The target is a RelE/ParE family toxin of a type II toxin-antitoxin system from Myxococcota.

Target sequence: MKKPLRVDAEAEDEIARAIDRYEHEREGLGAEFWDELKTAMRTLEAPGPECGPVIGLPRELGVRRKLLIRFPYAIVFVEGDTFVRVISVMHGHRRPAYWNRRL

Starting binder sequence: MSKEEFRELLEKAREKMKGDEFTAETFRELYREVRKKAGPDNREALRKFLILLFRIFVYELNGRSDEAVERFLQ

Backbone model:
Amino acid sequence: MKKPLRVDAEAEDEIARAIDRYEHEREGLGAEFWDELKTAMRTLEAPGPECGPVIGLPRELGVRRKLLIRFPYAIVFVEGDTFVRVISVMHGHRRPAYWNRRL
Amino acid sequence: MSKEEFRELLEKAREKMKGDEFTAETFRELYREVRKKAGPDNREALRKFLILLFRIFVYELNGRSDEAVERFLQ
């Protein structure tokens, strides 16, 4: 069953900053990031088994991640009963502690 | 860039998303226009544009009216 997404404001901010950084690195790279991000977000309406837990957090929190393919980013989310909450879009080398208090 | 110009770009993006016509090229064109009209160093305007663009994407993906999203599109 398909569930709507609810995206935290801090995740939106992380997305905007990531795109801005990629565009400064190379014109058009942020557009490529955006395109892959859109595709990944569509899959989160019905998250599959490939979305494993975030390492370093208690499993009972239910925090999972969807990895992007071409970019070292992960969409961090919790699947609720009626919607999927997107907590962060984080660079793969960042520690989960910076968004932990947002749970 | 004026508030009206900003809203017009976002509405254009929304229409493209509804029609499944929003491509990477569409993104590049809109991003360039915001940079040009707001000034290339106005990173606050660019960031705001990107946040609102992403919110519109989520709104269209969810396929329903969201009062909070409608409010910030105005």

All structures and binding effects described here come from computation, not measurement.

The first candidate changes the binder's arginine 28 to tryptophan, phenylalanine 54 to methionine and arginine 64 to leucine, and affinity will probably decrease. In helix 3, Phe54 rests against the target's Val7, Ile15, Trp34, Leu37 and Met41. Methionine reaches only Glu12, Ile15 and Trp34, suggesting that it covers this hydrophobic patch less well. Trp28 gains contact with the target's Ile19, while position 64 stays off the interface. The starting design remains the template, the best design so far, on which each candidate is built.

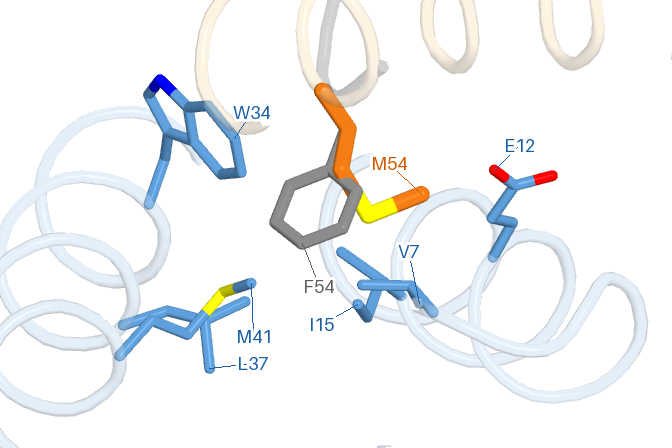
Phenylalanine 54 to methionine near target Val7, Ile15, Trp34, Leu37 and Met41, with the old side chain gray, the new one orange and target residues blue. In every panel, a dashed line is a polar contact in that particular model; the text follows the consensus of the predictions, so the two can differ.

The candidate with arginine 55 to asparagine and leucine 61 to methionine is predicted to be affinity-lowering. Met61 keeps leucine's contacts with the target's Leu5, Arg42 and Glu45. Asn55 replaces a salt bridge to the target's Glu12 with a hydrogen bond, so lost charge pairing is a plausible cause.

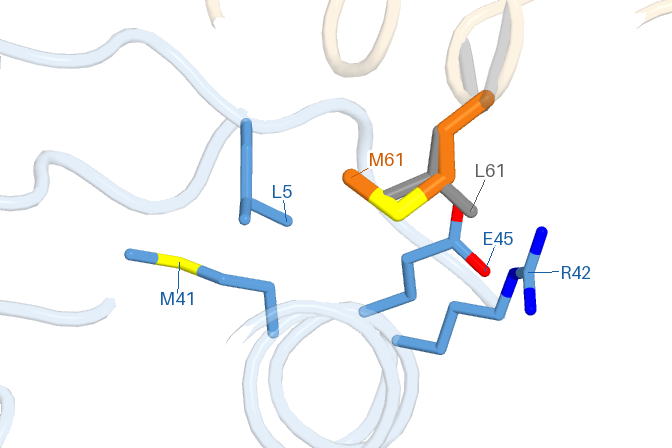
Leucine 61 to methionine, with target Leu5, Met41, Arg42 and Glu45.

What phenylalanine 27 to tyrosine and leucine 53 to phenylalanine do to predicted binding is weaken it greatly. Tyr27, in helix 2, still touches the target's Ile19, Ala31 and Trp34, and Phe53 still touches Trp34. These unchanged contacts do not explain the loss, though the added bulk may fit poorly.

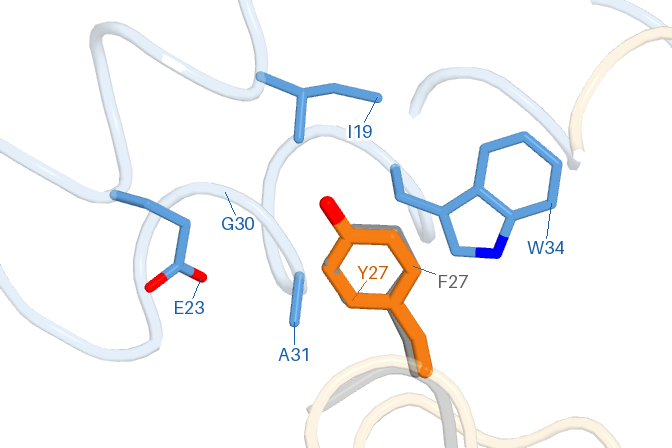
Phenylalanine 27 to tyrosine, with target Ile19, Ala31 and Trp34.

With phenylalanine 22 to valine and valine 58 to phenylalanine, affinity will probably fall sharply. The complex can no longer be modelled reliably. In the template, the loop residue Phe22 lies against the target's Trp34 and Val58 against its Val7. Shrinking the first could leave a gap, and enlarging the second could cause crowding.

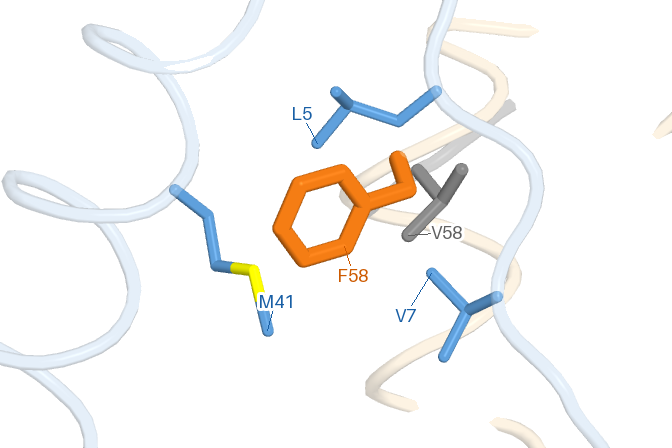
Valine 58 to phenylalanine, with target Leu5, Val7 and Met41.

The candidate carrying isoleucine 51 to alanine and leucine 53 to isoleucine is predicted to be roughly affinity-preserving. Ala51 gives up the target's Ala16 but keeps Glu12, and Ile53 still meets Trp34. The binder's Arg47 also gains a salt bridge to the target's Asp20. A large side chain seems dispensable at 51, but the template stays unchanged.

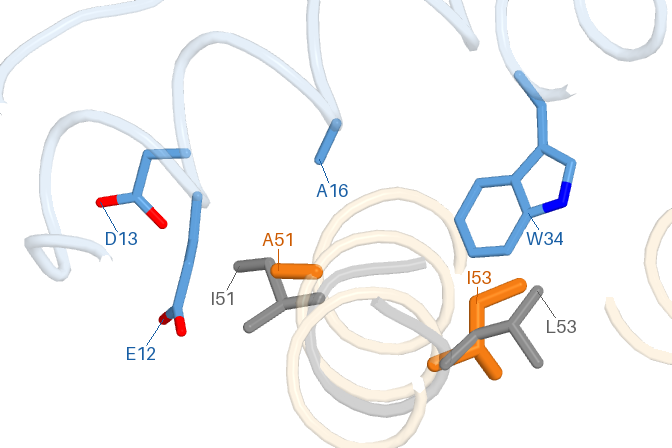
Isoleucine 51 to alanine and leucine 53 to isoleucine, with target Glu12, Ala16 and Trp34.

Changing leucine 50 to tryptophan and phenylalanine 54 to methionine weakens modelled binding. Tryptophan touches the same target residues as leucine, Ala16 and Ile19, despite its size. Met54 loses the target's Val7 and Met41, again suggesting that a flexible chain replaces the ring poorly.

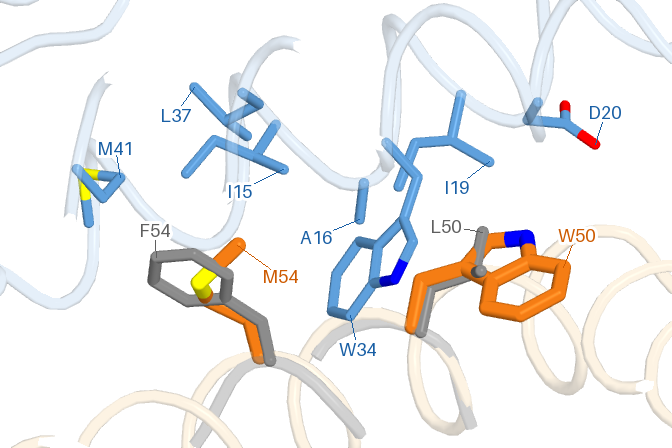
Leucine 50 to tryptophan and phenylalanine 54 to methionine, with target Ile15, Ala16, Ile19 and Trp34.

In the event of phenylalanine 54 to tyrosine and leucine 61 to phenylalanine, affinity will probably drop steeply. Tyr54 loses the target's Val7, while Phe61 keeps leucine's partners. A hydroxyl may be costly in the nonpolar patch around position 54, although the extra bulk at 61 could also contribute.

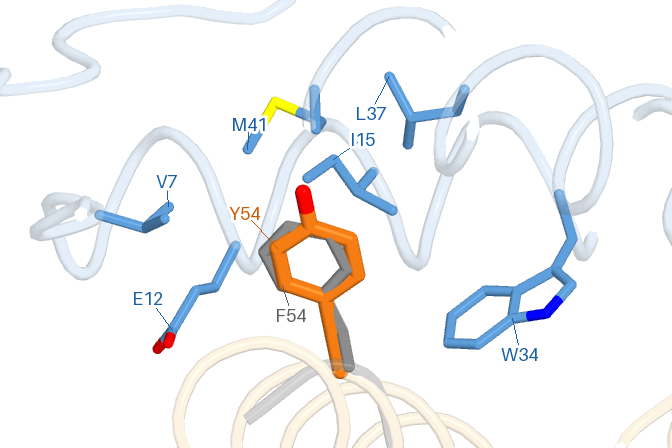
Phenylalanine 54 to tyrosine, with target Val7, Ile15, Trp34, Leu37 and Met41.

The combination of methionine 17 to arginine, arginine 43 to histidine and valine 58 to proline is predicted to be strongly affinity-lowering. No dependable binding arrangement emerges, and each substitution is suspect. Arginine brings charge to a helix 1 position beside the target's Trp34. Histidine, shorter and mostly neutral, is ill suited to Arg43's salt bridge with the target's Asp20, and proline may distort helix 3.

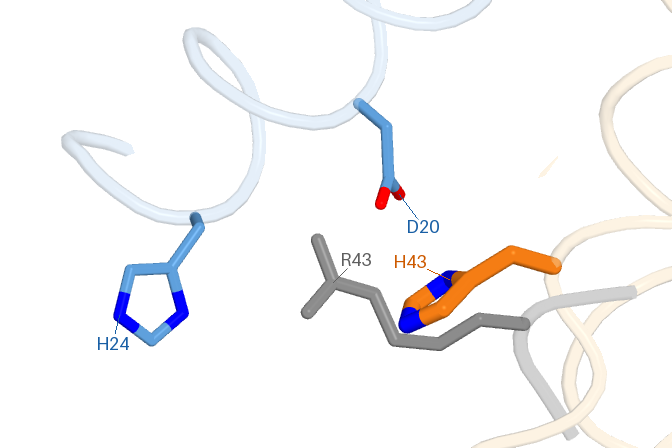
Arginine 43 to histidine, with target Asp20 and His24.

What phenylalanine 27 to arginine, phenylalanine 54 to methionine and aspartate 66 to arginine do to computed binding is weaken it. The binder shifts on the target. Arg27 leaves the nonpolar surface of the target's Ile19, Ala31 and Trp34 to pair with Asp35, Met54 moves toward Ala16 and Ile19, and the binder's Phe22 loses Trp34. Position 66 stays uninvolved. The new charge pairing apparently cannot repay the disturbed hydrophobic contacts.

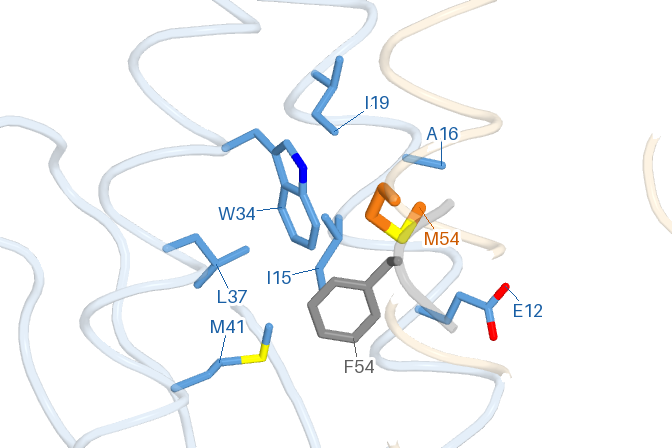
Phenylalanine 54 to methionine, with target Ile15, Ala16, Ile19 and Trp34.

With alanine 24 to glutamine, arginine 47 to isoleucine and isoleucine 51 to alanine, affinity will probably increase. Ala24 only grazes the target's Ala31, whereas glutamine lies against it and hydrogen-bonds to Asp35. Arg47 pairs with the target's Asp13 but sits near its like-charged Arg17. Isoleucine gives up both interactions and nestles against Ala16, Arg17 and Asp20, while the binder's Glu44 now forms a salt bridge with Arg17. Ala51 keeps its contact with the target's Glu12. The new hydrogen bond and better charge matching may both help, though neither is isolated. This candidate becomes the template.

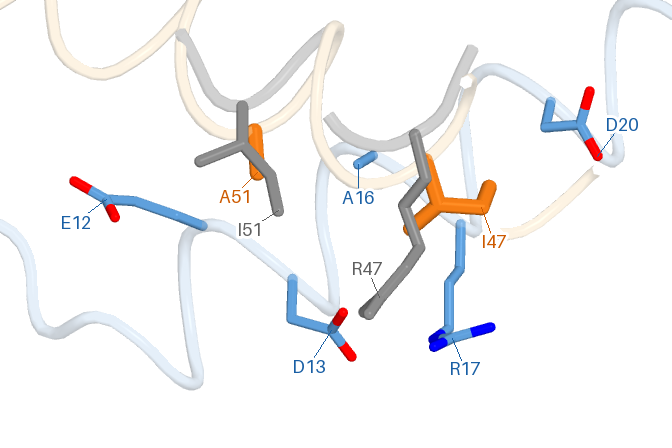
Arginine 47 to isoleucine and isoleucine 51 to alanine, with target Glu12, Asp13, Ala16, Arg17 and Asp20.

The candidate with phenylalanine 27 to leucine and phenylalanine 57 to leucine is predicted to be affinity-enhancing. Both leucines stay against the target's Trp34, but Leu27 loses Ile19 and Leu57 loses Arg42. The binder's Leu61 also loses its target contacts, while its Arg28 and Tyr31 gain contact with the target's Gly28 and Asp20, respectively. These changes do not readily explain the gain; perhaps smaller side chains settle more easily around Trp34. Both substitutions enter the template.

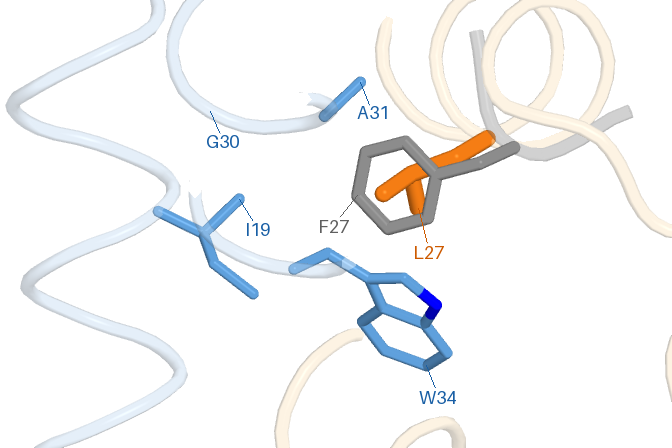
Phenylalanine 27 to leucine, with target Ile19, Ala31 and Trp34.

Changing glutamine 24 to methionine, arginine 55 to histidine and asparagine 62 to leucine greatly weakens predicted binding. The binder's placement becomes uncertain. In the template, Gln24 hydrogen-bonds to the target's Asp35, Arg55 pairs with Glu12, and Asn62 hydrogen-bonds to the backbone of Leu5. The replacements are poorly equipped for these polar roles, which may account for the result.

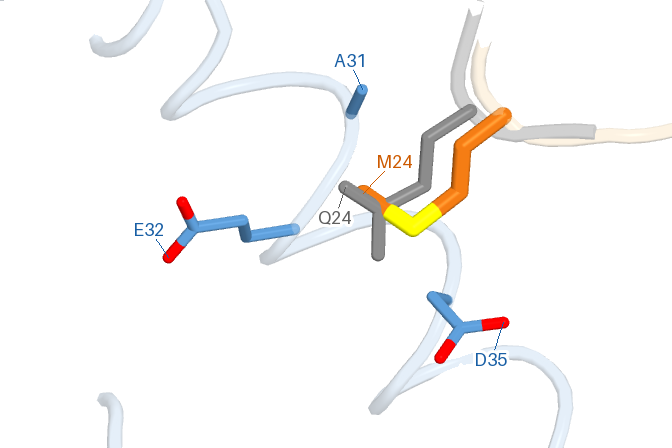
Glutamine 24 to methionine, with target Ala31, Glu32 and Asp35.

In the event of the binder's aspartate 20 to glycine, arginine 35 to lysine and leucine 50 to isoleucine, affinity will probably stay about level. Position 20 lies in a loop with no lasting target contact. Lys35 preserves arginine's hydrogen bond to the target's His24, and Ile50 still covers Ala16 and Ile19. Similar chemistry seems sufficient at both sites, and the template is retained.

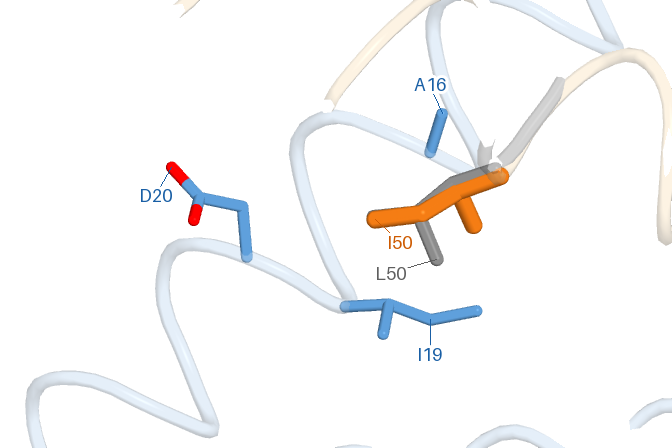
Leucine 50 to isoleucine, with target Ala16, Ile19 and Asp20.

The candidate combining methionine 17 to leucine, phenylalanine 22 to arginine and arginine 43 to lysine is predicted to be strongly affinity-lowering. Lys43 maintains the salt bridge to the target's Asp20. However, Leu17 only brushes the target's Trp34 and Arg22 loses it altogether, so uncovering that large aromatic side chain is the likelier cause.

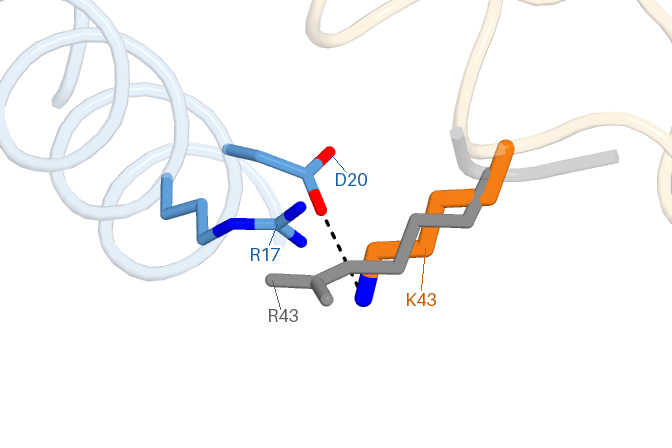
Arginine 43 to lysine, with target Arg17 and Asp20.

What the binder's valine 34 to alanine and leucine 50 to isoleucine do to modelled binding is weaken it. Ile50 keeps the target's Ala16 and Ile19, and position 34 has no persistent target contact with either side chain. Since Ile50 is tolerated in an earlier combination, suspicion falls on Ala34, which may support the binder's own fold less well.

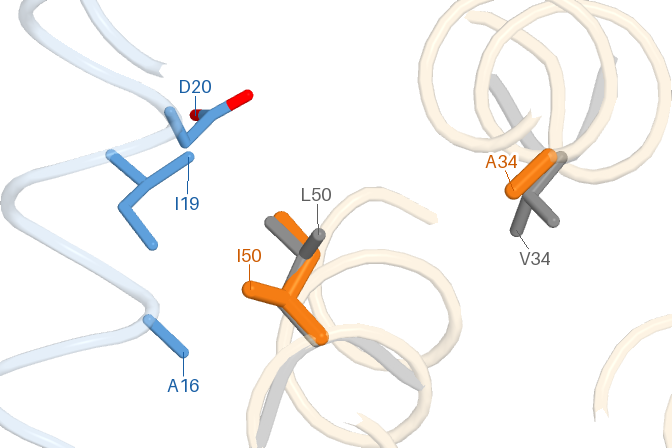
Valine 34 to alanine and leucine 50 to isoleucine, with target Ala16, Ile19 and Asp20.

With alanine 51 to glycine and leucine 53 to isoleucine, affinity will probably decrease greatly. Ile53 still meets the target's Trp34, as it does when tolerated in the earlier template. Gly51 retains only faint contact with the target's Glu12. Glycine may also destabilize helix 3, making it the more likely source of the loss.

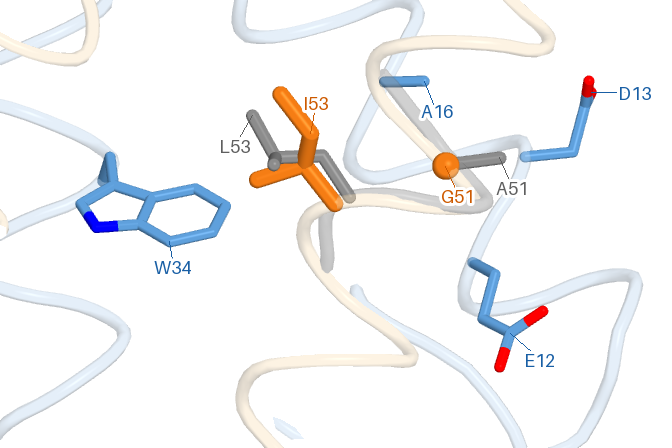
Alanine 51 to glycine and leucine 53 to isoleucine, with target Glu12, Ala16 and Trp34.

The candidate with arginine 35 to asparagine, glutamate 44 to phenylalanine and arginine 55 to tyrosine is predicted to be severely affinity-lowering. Its complex is too uncertain for contacts to be assigned. The substitutions remove the charges that pair with the target's Arg17 and Glu12 and shorten the side chain that reaches His24, any of which could matter.

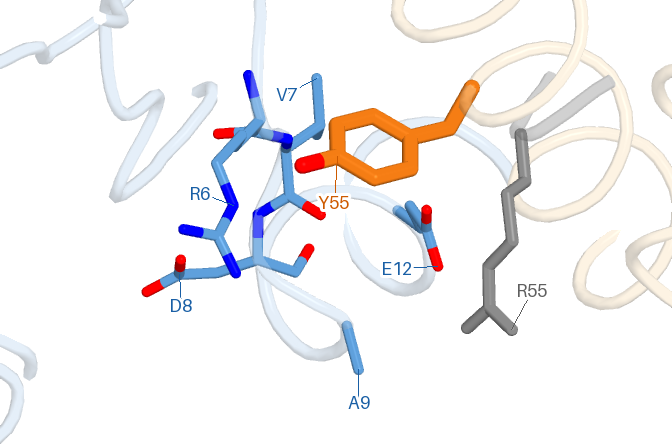
Arginine 55 to tyrosine, overlaid on the template's pose, with target Arg6, Val7, Asp8, Ala9 and Glu12.

The best design overall is therefore the current template, which carries Gln24, Leu27, Ile47, Ala51 and Leu57. Its interface is modelled with confidence, and it is predicted to bind better than the starting design.

Final binder sequence: MSKEEFRELLEKAREKMKGDEFTQETLRELYREVRKKAGPDNREALIKFLALLFRILVYELNGRSDEAVERFLQ

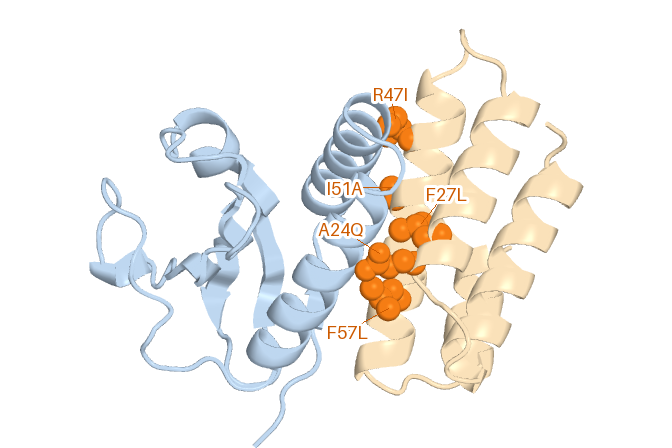
The whole final complex, with the target pale blue, the binder pale orange and side chains that differ from the start as orange spheres.

The predictions favor a binder that surrounds the target's Trp34 with hydrophobic side chains: Met17, Phe22, Leu27, Leu53, Phe54 and Leu57. Phenylalanine suits position 54, where it also reaches the target's Ile15, Leu37 and Met41, while leucines do well together at 27 and 57. Along helix 3, aliphatic residues at 47 and 50 cover the target's Ala16, alanine suffices at 51, and Val58 fits against the target's Leu5 and Val7.

Around this core, the predictions favor matched polar partners: a positive residue at 43 for the target's Asp20, Glu44 for Arg17 and Arg55 for Glu12. Hydrogen bonds run from the binder's Gln24, Tyr31, Arg35 and Asn62 to the target's Asp35, Asp20, His24 and Leu5 backbone, respectively.

Although the substitutions are only assessed in combination, the predictions argue against charge or added bulk beside the target's Trp34, methionine or tyrosine at binder position 54, glycine or proline within helix 3, and removal of the charge that pairs with the target's Glu12.